# A minibinder for a bacterial cupin domain-containing protein

Target sequence: MRSMIKSFSASLAALALTAGGSPAPAATCAAPGGNPLSQAPTSPKGVTDTVLSSVALGPEIGVDGRQLRTRRLVVQPGGIVPLHSHKDRPALIYTMSGAITEYSSACGKPIEHRAGDISREAEGLSHYWVNHGKVAAVLLSSDVYHGN

Starting binder, 68 residues: GLEEVSEEDVDAENYDFDLEDINPDDPKDPRFKLHVSKKDGTPVSVPGLNDITFEELLDFLDKRIPPV

Computed backbone of the complex, before any changes:
């Protein structure tokens, strides 16, 4: 009686190990709604930024005068990215290390960002950011910038 | 009176900004005064910043402060 050797189909176990293929989690607003930001700081504190690279979008996709760039921001403990808007400047902000708190025009409560979180910033959003922690927050900002 | 500085000469390298909510009792019509001072704390007068909308405030700051 010849028993057929069943090929093991353990490939599903390997697929389970790749279950992390979902996009990185984004920090979320716990209280959606208008926030007047009437007490927002208006001067930077303890913040540096460095342009890492850019791509001119005119030659690539015909969007003249625009650049896709990535900057690295370092926000020291107690540091502040002051009030600004994303009018005509969409951005994705990745928290690379540390933690930072966002205060947004679209959220009635502070939004906490930790390493691995990403923020979508568009549609006229205004906000400011504060590092209330004891270690530097390092952010990668990828934006479409108008140069002028 | 205060030294007057034109808006075009104001930048975040040489000046600090401090926001005052001048219509706090009406959240449907927020109005602001942006106080401008030299880095040593000396206040200056900047015409056009004494009673501005939130949109005008954002336009002023976005031109002068590196955004995220």
């Amino acid at each position: 009686m010849r028993s057929m050797i069943k090929s093991f189909s353990a490939s599903l176990a390997a697929l389970a190990l790749t279950a992390g293929g979902s996009p990185a989690p984004a920090a979320t607003c716990a209280a959606p709604g208008g926030n007047p930001l009437s007490q927002a700081p208006t001067s930077p504190k303890g913040v540096t930024d460095t342009v890492l690279s850019s791509v001119a979008l005119g030659p690539e996709i015909g969007v003249d005068g625009r650049q896709l760039r990535t900057r690295r921001l370092v926000v020291q403990p107690g540091g502040i990215v002051p009030l600004h808007s994303h009018k005509d400047r969409p951005a994705l902000i990745y928290t690379m290390s540390g933690a930072i708190t966002e205060y947004s025009s679209a959220c009635g409560k502070p939004i906490e960002h930790r390493a691995g979180d990403i923020s979508r910033e568009a549609e006229g959003l205004s906000h400011y950011w504060v590092n209330h922690g004891k270690v530097a927050a390092v952010l990668l900002s990828s934006d479409v910038y108008h140069g002028n | 009176g205060l030294e007057e500085v034109s808006e075009e000469d104001v930048d975040a390298e040489n000046y600090d900004f401090d926001l005052e909510d001048i219509n706090p009792d009406d959240p449907k019509d927020p109005r602001f005064k942006l106080h401008v001072s030299k880095k040593d704390g000396t206040p200056v007068s900047v015409p056009g910043l004494n009673d501005i909308t939130f949109e005008e405030l954002l336009d002023f700051l976005d031109k002068r402060i590196p955004p995220v």

The site on the cupin combined strands and loops. The target's strands supplied nonpolar and aromatic side chains, including Val47, Ile93 and Trp129, along with Arg71, His84 and Ser85. Its loops supplied much of the stretch from Leu37 to Pro44, as well as Pro82, Leu83, Lys87 and Arg89.

All structures and effects on binding were computed rather than measured. Each variant was made from the baseline, the best design up to that point, and compared with it.

## Phe17Trp + Asp21Glu + Leu34Lys + Phe54Ile

The starting binder had no reliable placement on the target, so no contacts could be assigned to its strand residues Phe17, Asp21 and Leu34 or its helix residue Phe54. The variant showed reduced predicted binding. Its placement was also uncertain, leaving the loss unexplained.

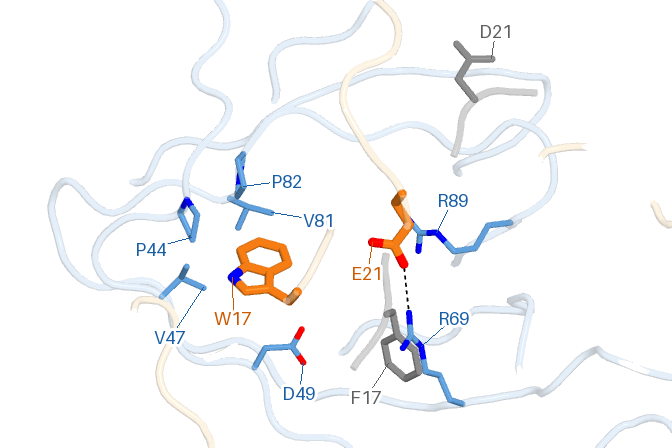
Phe17Trp and Asp21Glu (old side chains gray, new orange) with target Pro44, Val47, Arg69 and Arg89 (blue), the old binder overlaid on the new pose. In every panel, a dashed line is a polar contact in that particular model; the description keeps to bonds found in a majority of the models.

## Phe17Asn + Leu57Tyr + Asp62Tyr + Ile65Thr

These substitutions spanned the binder's first strand, helix and C-terminal tail, none with known partners. Predicted association was disfavored relative to the baseline. Three nonpolar side chains had become more polar, but no binding mode emerged to link that change to the result.

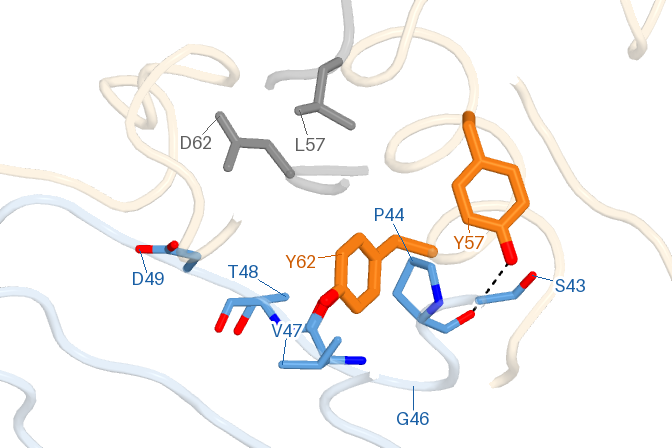
Asp62Tyr and Leu57Tyr with target Ser43, Pro44, Val47 and Asp49, the old binder overlaid on the new pose.

## Leu19Ile + Phe54Ile + Leu58Ile + Asp62Glu

Binder Leu19 lay in the first strand and the other three residues in the helix, all without defined contacts. The prediction was for a poorer binder than the baseline. These changes of shape preserved charge and left the position on the target unresolved.

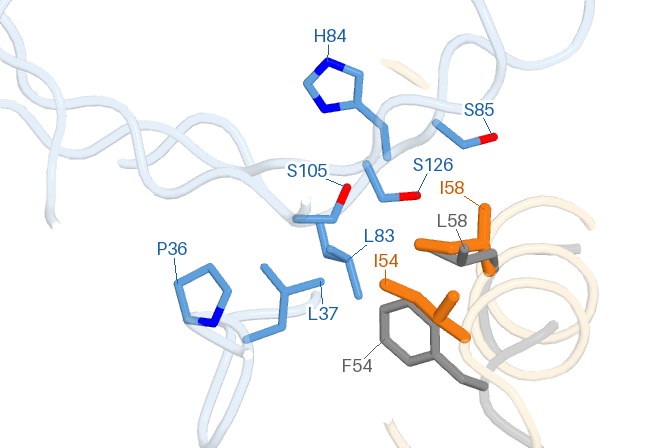
Leu58Ile and Phe54Ile with target Leu37, Leu83, His84 and Ser126.

## Asp16Thr + Phe17Tyr + Asp18Thr + Asp62Tyr

Three aspartates and a phenylalanine, in the binder's first strand and helix and with no established partners, gave way to hydroxyl-bearing residues. The variant showed weaker modelled binding. It still lacked a dependable orientation, and no single substitution could be blamed.

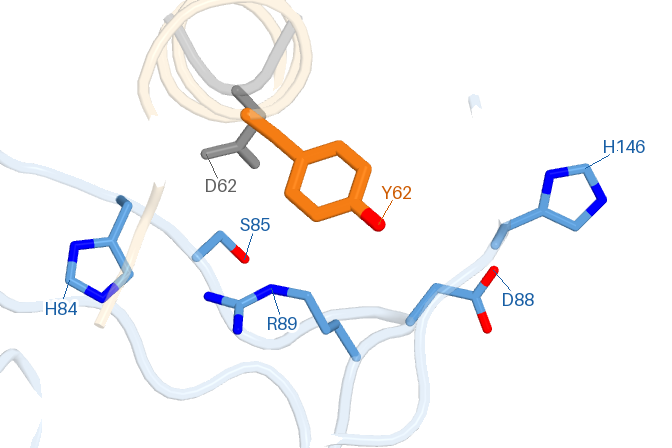
Asp62Tyr with target His84, Ser85, Asp88 and Arg89.

## Val68Gln

The binder's last residue, a valine with undetermined contacts, became a longer, polar glutamine. Computed association was less favorable than for the baseline. The complex remained ill defined, although this isolated change suggested that a compact nonpolar side chain suited the terminus better.

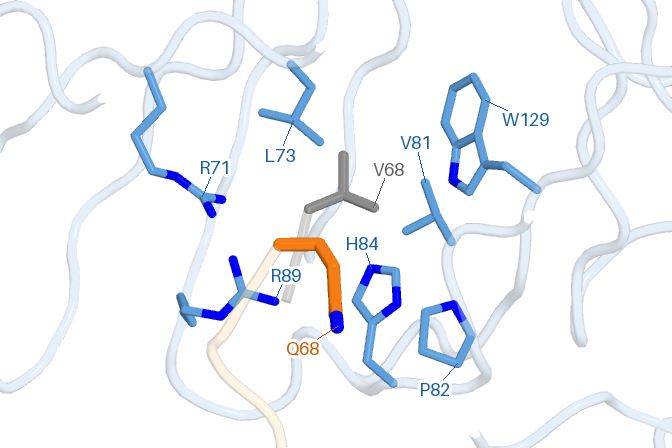
Val68Gln with target Arg71, His84, Arg89 and Trp129.

## Leu58Thr

Leu58, in the binder's helix, had no assignable partner. With threonine there, the binder was predicted to be on par with the baseline. Thr58 rested against target Leu83, plausibly through its methyl group, but this defined contact brought no clear advantage and the substitution was not kept.

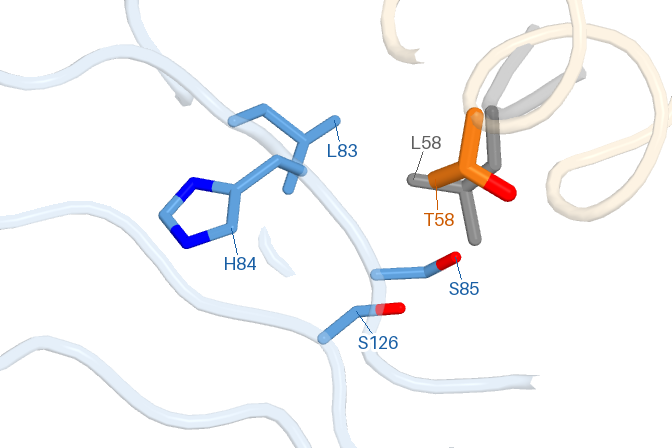
Leu58Thr with target Leu83, His84, Ser85 and Ser126.

## Asp21Ser + Phe32Met + Leu61Ile + Ile65Val

This set altered both strands, the helix and the tail of the unplaced starting binder. The variant showed a drop in predicted binding. No trustworthy interface appeared, and the four effects could not be separated.

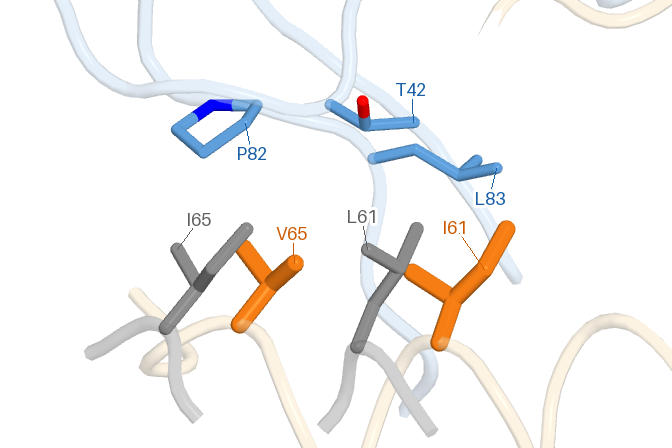
Ile65Val and Leu61Ile with target Thr42, Pro82 and Leu83.

## Phe17Trp + Asp21Glu + Phe32Arg + Leu57Asn

Two earlier first-strand substitutions were joined by polar replacements for binder Phe32 and Leu57, again with no prior contacts known. Modelled association was disfavored against the baseline. Losing two hydrophobic side chains may have unsettled the fold, but no reliable complex was available to support this.

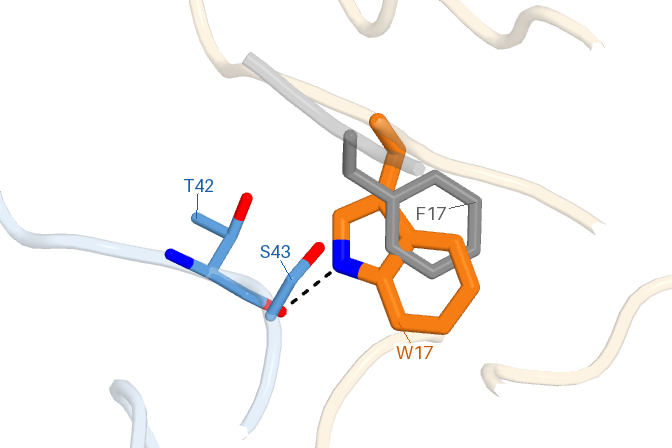
Phe17Trp with target Thr42 and Ser43.

## Phe32Glu

Phe32, in the binder's second strand and without a known target partner, became an acid. This was expected to be a poorer binder than the baseline. Placement stayed uncertain; the ring may have supported the binder's own packing in a way a charged group could not.

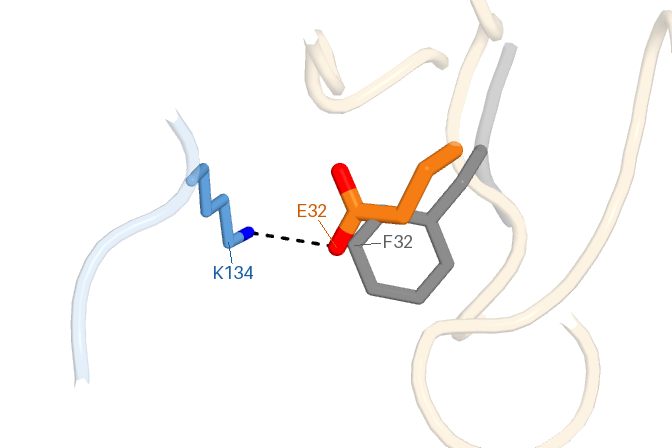
Phe32Glu with target Lys134, the old binder overlaid on the new pose.

## Leu58Asn

Binder Leu58, its contacts still undefined, was exchanged for a small amide. The variant showed reduced computed binding. Unlike threonine, asparagine gave no settled complex, suggesting that this helix position benefited from some nonpolar surface.

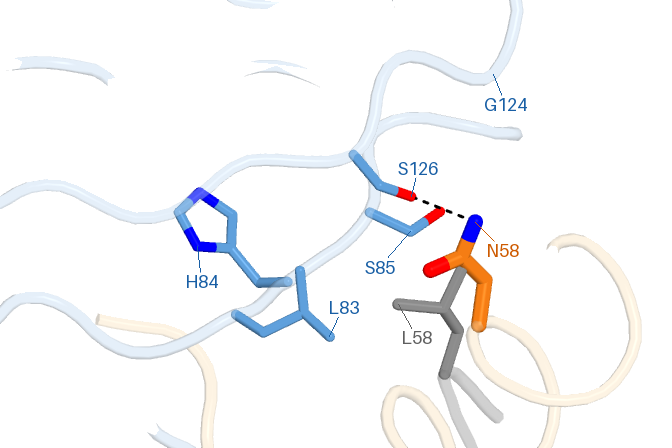
Leu58Asn with target Leu83, His84, Ser85 and Ser126.

## Leu19Lys

The baseline was still the starting binder, whose first-strand Leu19 had no identifiable partner. With lysine there, predicted association was favored, and this variant became the baseline.

Binder Lys19 hydrogen-bonded to the backbone of target Ser38 and Ala40 and lay against Ala40 and Thr42. Lysine carries a hydrogen-bond donor at the end of a flexible hydrocarbon chain, so it can reach backbone carbonyls while packing along its length. That combination probably helped locate the binder on this target loop.

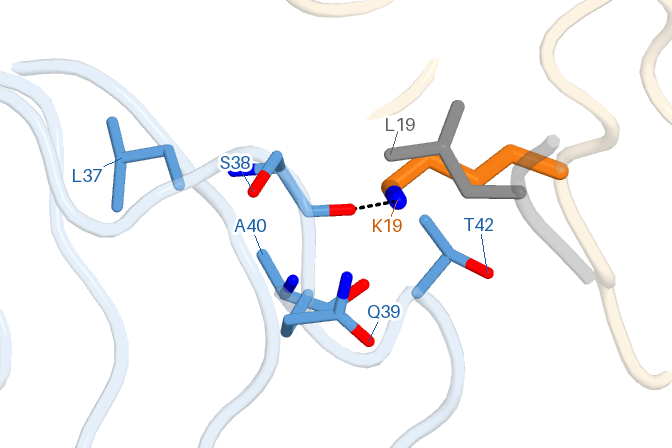
Leu19Lys with target Leu37, Ser38, Gln39, Ala40 and Thr42.

## Pro67Gln

In the binder's tail, Pro67 made a backbone hydrogen bond to target Arg71 and touched His84 and Arg89. The Pro67Gln variant showed greatly improved predicted binding and became the baseline.

Gln67 kept those contacts and added a hydrogen bond to target Arg89. Binder Pro66 also came to rest on target Pro44 and Val47, and binder Asp62 on target His84. An amide oxygen is a good acceptor for arginine, and removing the proline ring may have let the tail settle more closely. Either effect could have contributed.

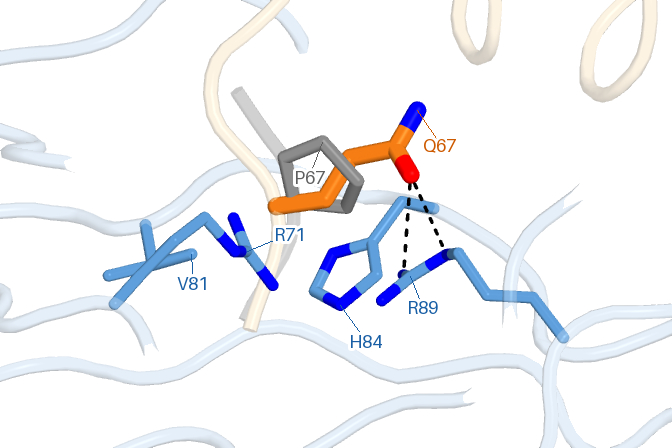
Pro67Gln with target Arg71, Val81, His84 and Arg89.

## Lys28Glu + Phe32Tyr + Glu56Gln + Ile65Val

Binder Lys28 (loop), Phe32 (second strand) and Glu56 (helix) made no persistent target contact, whereas Ile65 in the tail leaned on target Pro82. The variant was predicted to be a better binder, and all four substitutions were carried forward.

Val65 still met target Pro82, the other three remained without lasting partners, and binder Asp62 lost its packing against target His84. These contacts did not explain the gain, which could be credited only to the set.

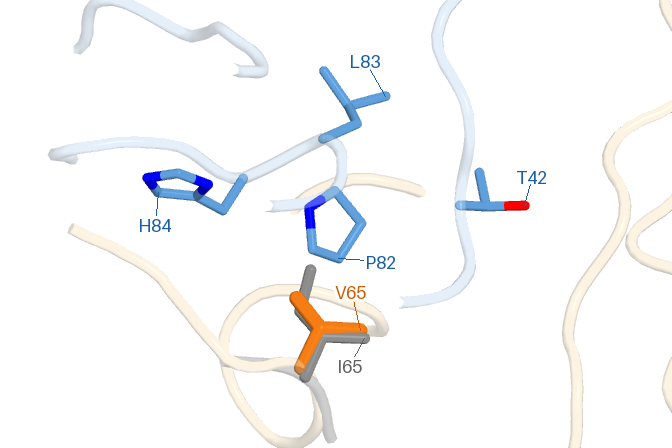
Ile65Val with target Thr42, Pro82, Leu83 and His84.

## Val65Leu

Binder Val65 touched only target Pro82. With leucine in its place, computed association was disfavored relative to the baseline.

Leu65 reached target Thr42 as well as Pro82. Binder Asp62 and Val68 gained contacts with target His84 and Val81, respectively, while binder Ala12 left target Pro44. The longer side chain, lacking valine's β-branch, may have shifted the binder into a poorer overall fit despite the added contacts.

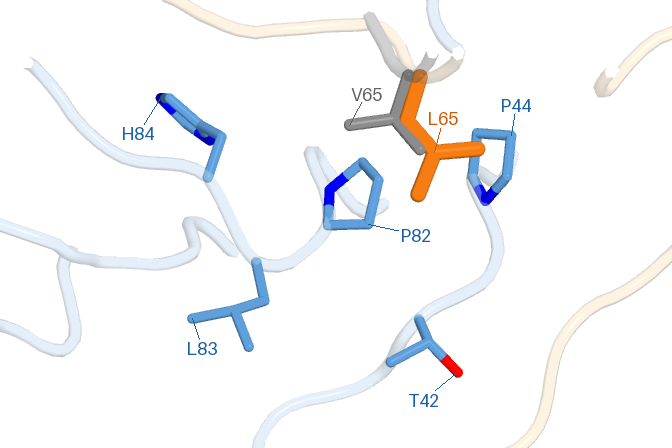
Val65Leu with target Thr42, Pro44, Pro82 and His84.

## Leu57Ser

Leu57 in the binder's helix only grazed target Leu83. The serine variant showed weaker predicted binding.

Ser57 had no lasting target contact, although binder Asp16 gained a hydrogen bond to target Ser43. Since so little direct contact was lost, leucine may have mattered mainly by supporting the helix and its packing within the binder. The earlier sets containing tyrosine or asparagine here were consistent with this, without proving it.

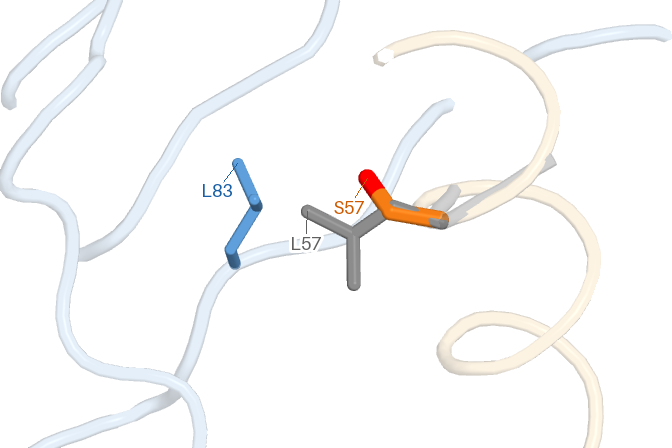
Leu57Ser with target Leu83.

## Phe17Tyr + Asp18Gln + Leu61Asn + Val68Leu

Binder Phe17 made backbone hydrogen bonds to target Thr42 and Ser43 and lay against Thr42, which binder Asp18 merely brushed. Binder Leu61 covered target Thr42 and Leu83. Binder Val68 nestled among target His84, Ile93, His127 and Trp129, with backbone hydrogen bonds to Arg71, His84 and Arg89. With all four replaced, predicted association was strongly disfavored.

Tyr17 and Asn61 hydrogen-bonded to the target backbone but lost their predecessors' packing, while Gln18 brushed target Ser43. Binder Leu57 now met target Thr42 and Leu83. Leu68 added a backbone hydrogen bond to target Ser141 and reached Leu73, Val81 and Leu139, but stopped packing against either histidine. Trading nonpolar contact for polar groups that must shed water may have been costly, as may reseating the terminus, but no substitution was tested alone.

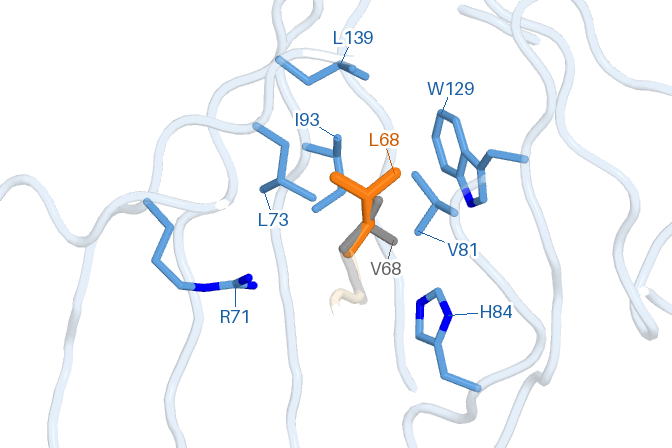
Val68Leu with target Leu73, Val81, His84, Ile93, Trp129 and Leu139.

## Phe54Leu

Phe54 in the binder's helix rested on target Leu83. The leucine variant was predicted to be on par with the baseline and was not adopted. Leu54 made no sustained target contact, suggesting that the ring's contact had contributed little.

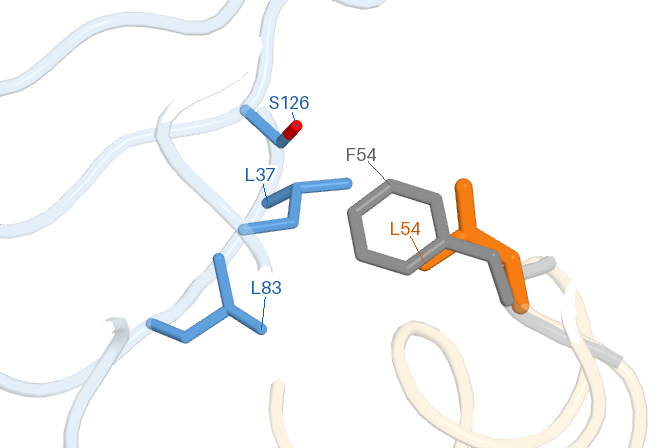
Phe54Leu with target Leu37, Leu83 and Ser126.

## The resulting design

The best design carried Leu19Lys + Lys28Glu + Phe32Tyr + Glu56Gln + Ile65Val + Pro67Gln. Its predicted binding far exceeded that of the starting binder, and its interface was modelled with confidence.

Final sequence: GLEEVSEEDVDAENYDFDKEDINPDDPEDPRYKLHVSKKDGTPVSVPGLNDITFEQLLDFLDKRVPQV

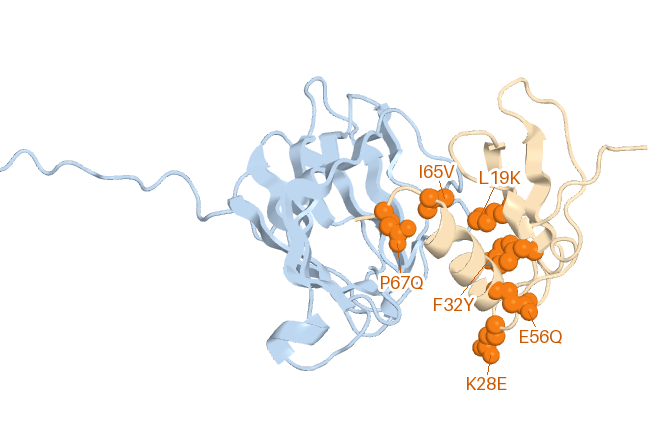
The whole final complex, with the target pale blue, the binder pale orange and side chains differing from the start as orange spheres.

## What the target favored

The predictions most clearly favored two long polar side chains on the binder: lysine at 19, reaching the target backbone at Ser38, and glutamine at 67, bonding to target Arg89. Elsewhere in the tail they favored compact nonpolar residues, with Val65 against target Pro82, Pro66 against target Pro44 and Val47, and Val68 beside target Ile93 and Trp129.

In the modelled helix, binder Leu58 and Leu61 covered target Leu83, binder Glu55 and Asp59 formed salt bridges with target Lys87, and binder Asp62 hydrogen-bonded to target Ser85. Binder Phe17 and Ala12 held the target loop from Thr42 to Pro44. Of these binder positions only 58 was varied alone, so the others' preferences were less certain.

The predictions argued against leucine at binder position 65, serine at 57 and, in the starting binder, glutamate at 32, asparagine at 58 and glutamine at 68. Threonine at 58 and leucine at 54 were tolerated. Overall they favored a few well-placed hydrogen bonds amid preserved nonpolar packing, and extra contacts alone did not ensure better predicted binding.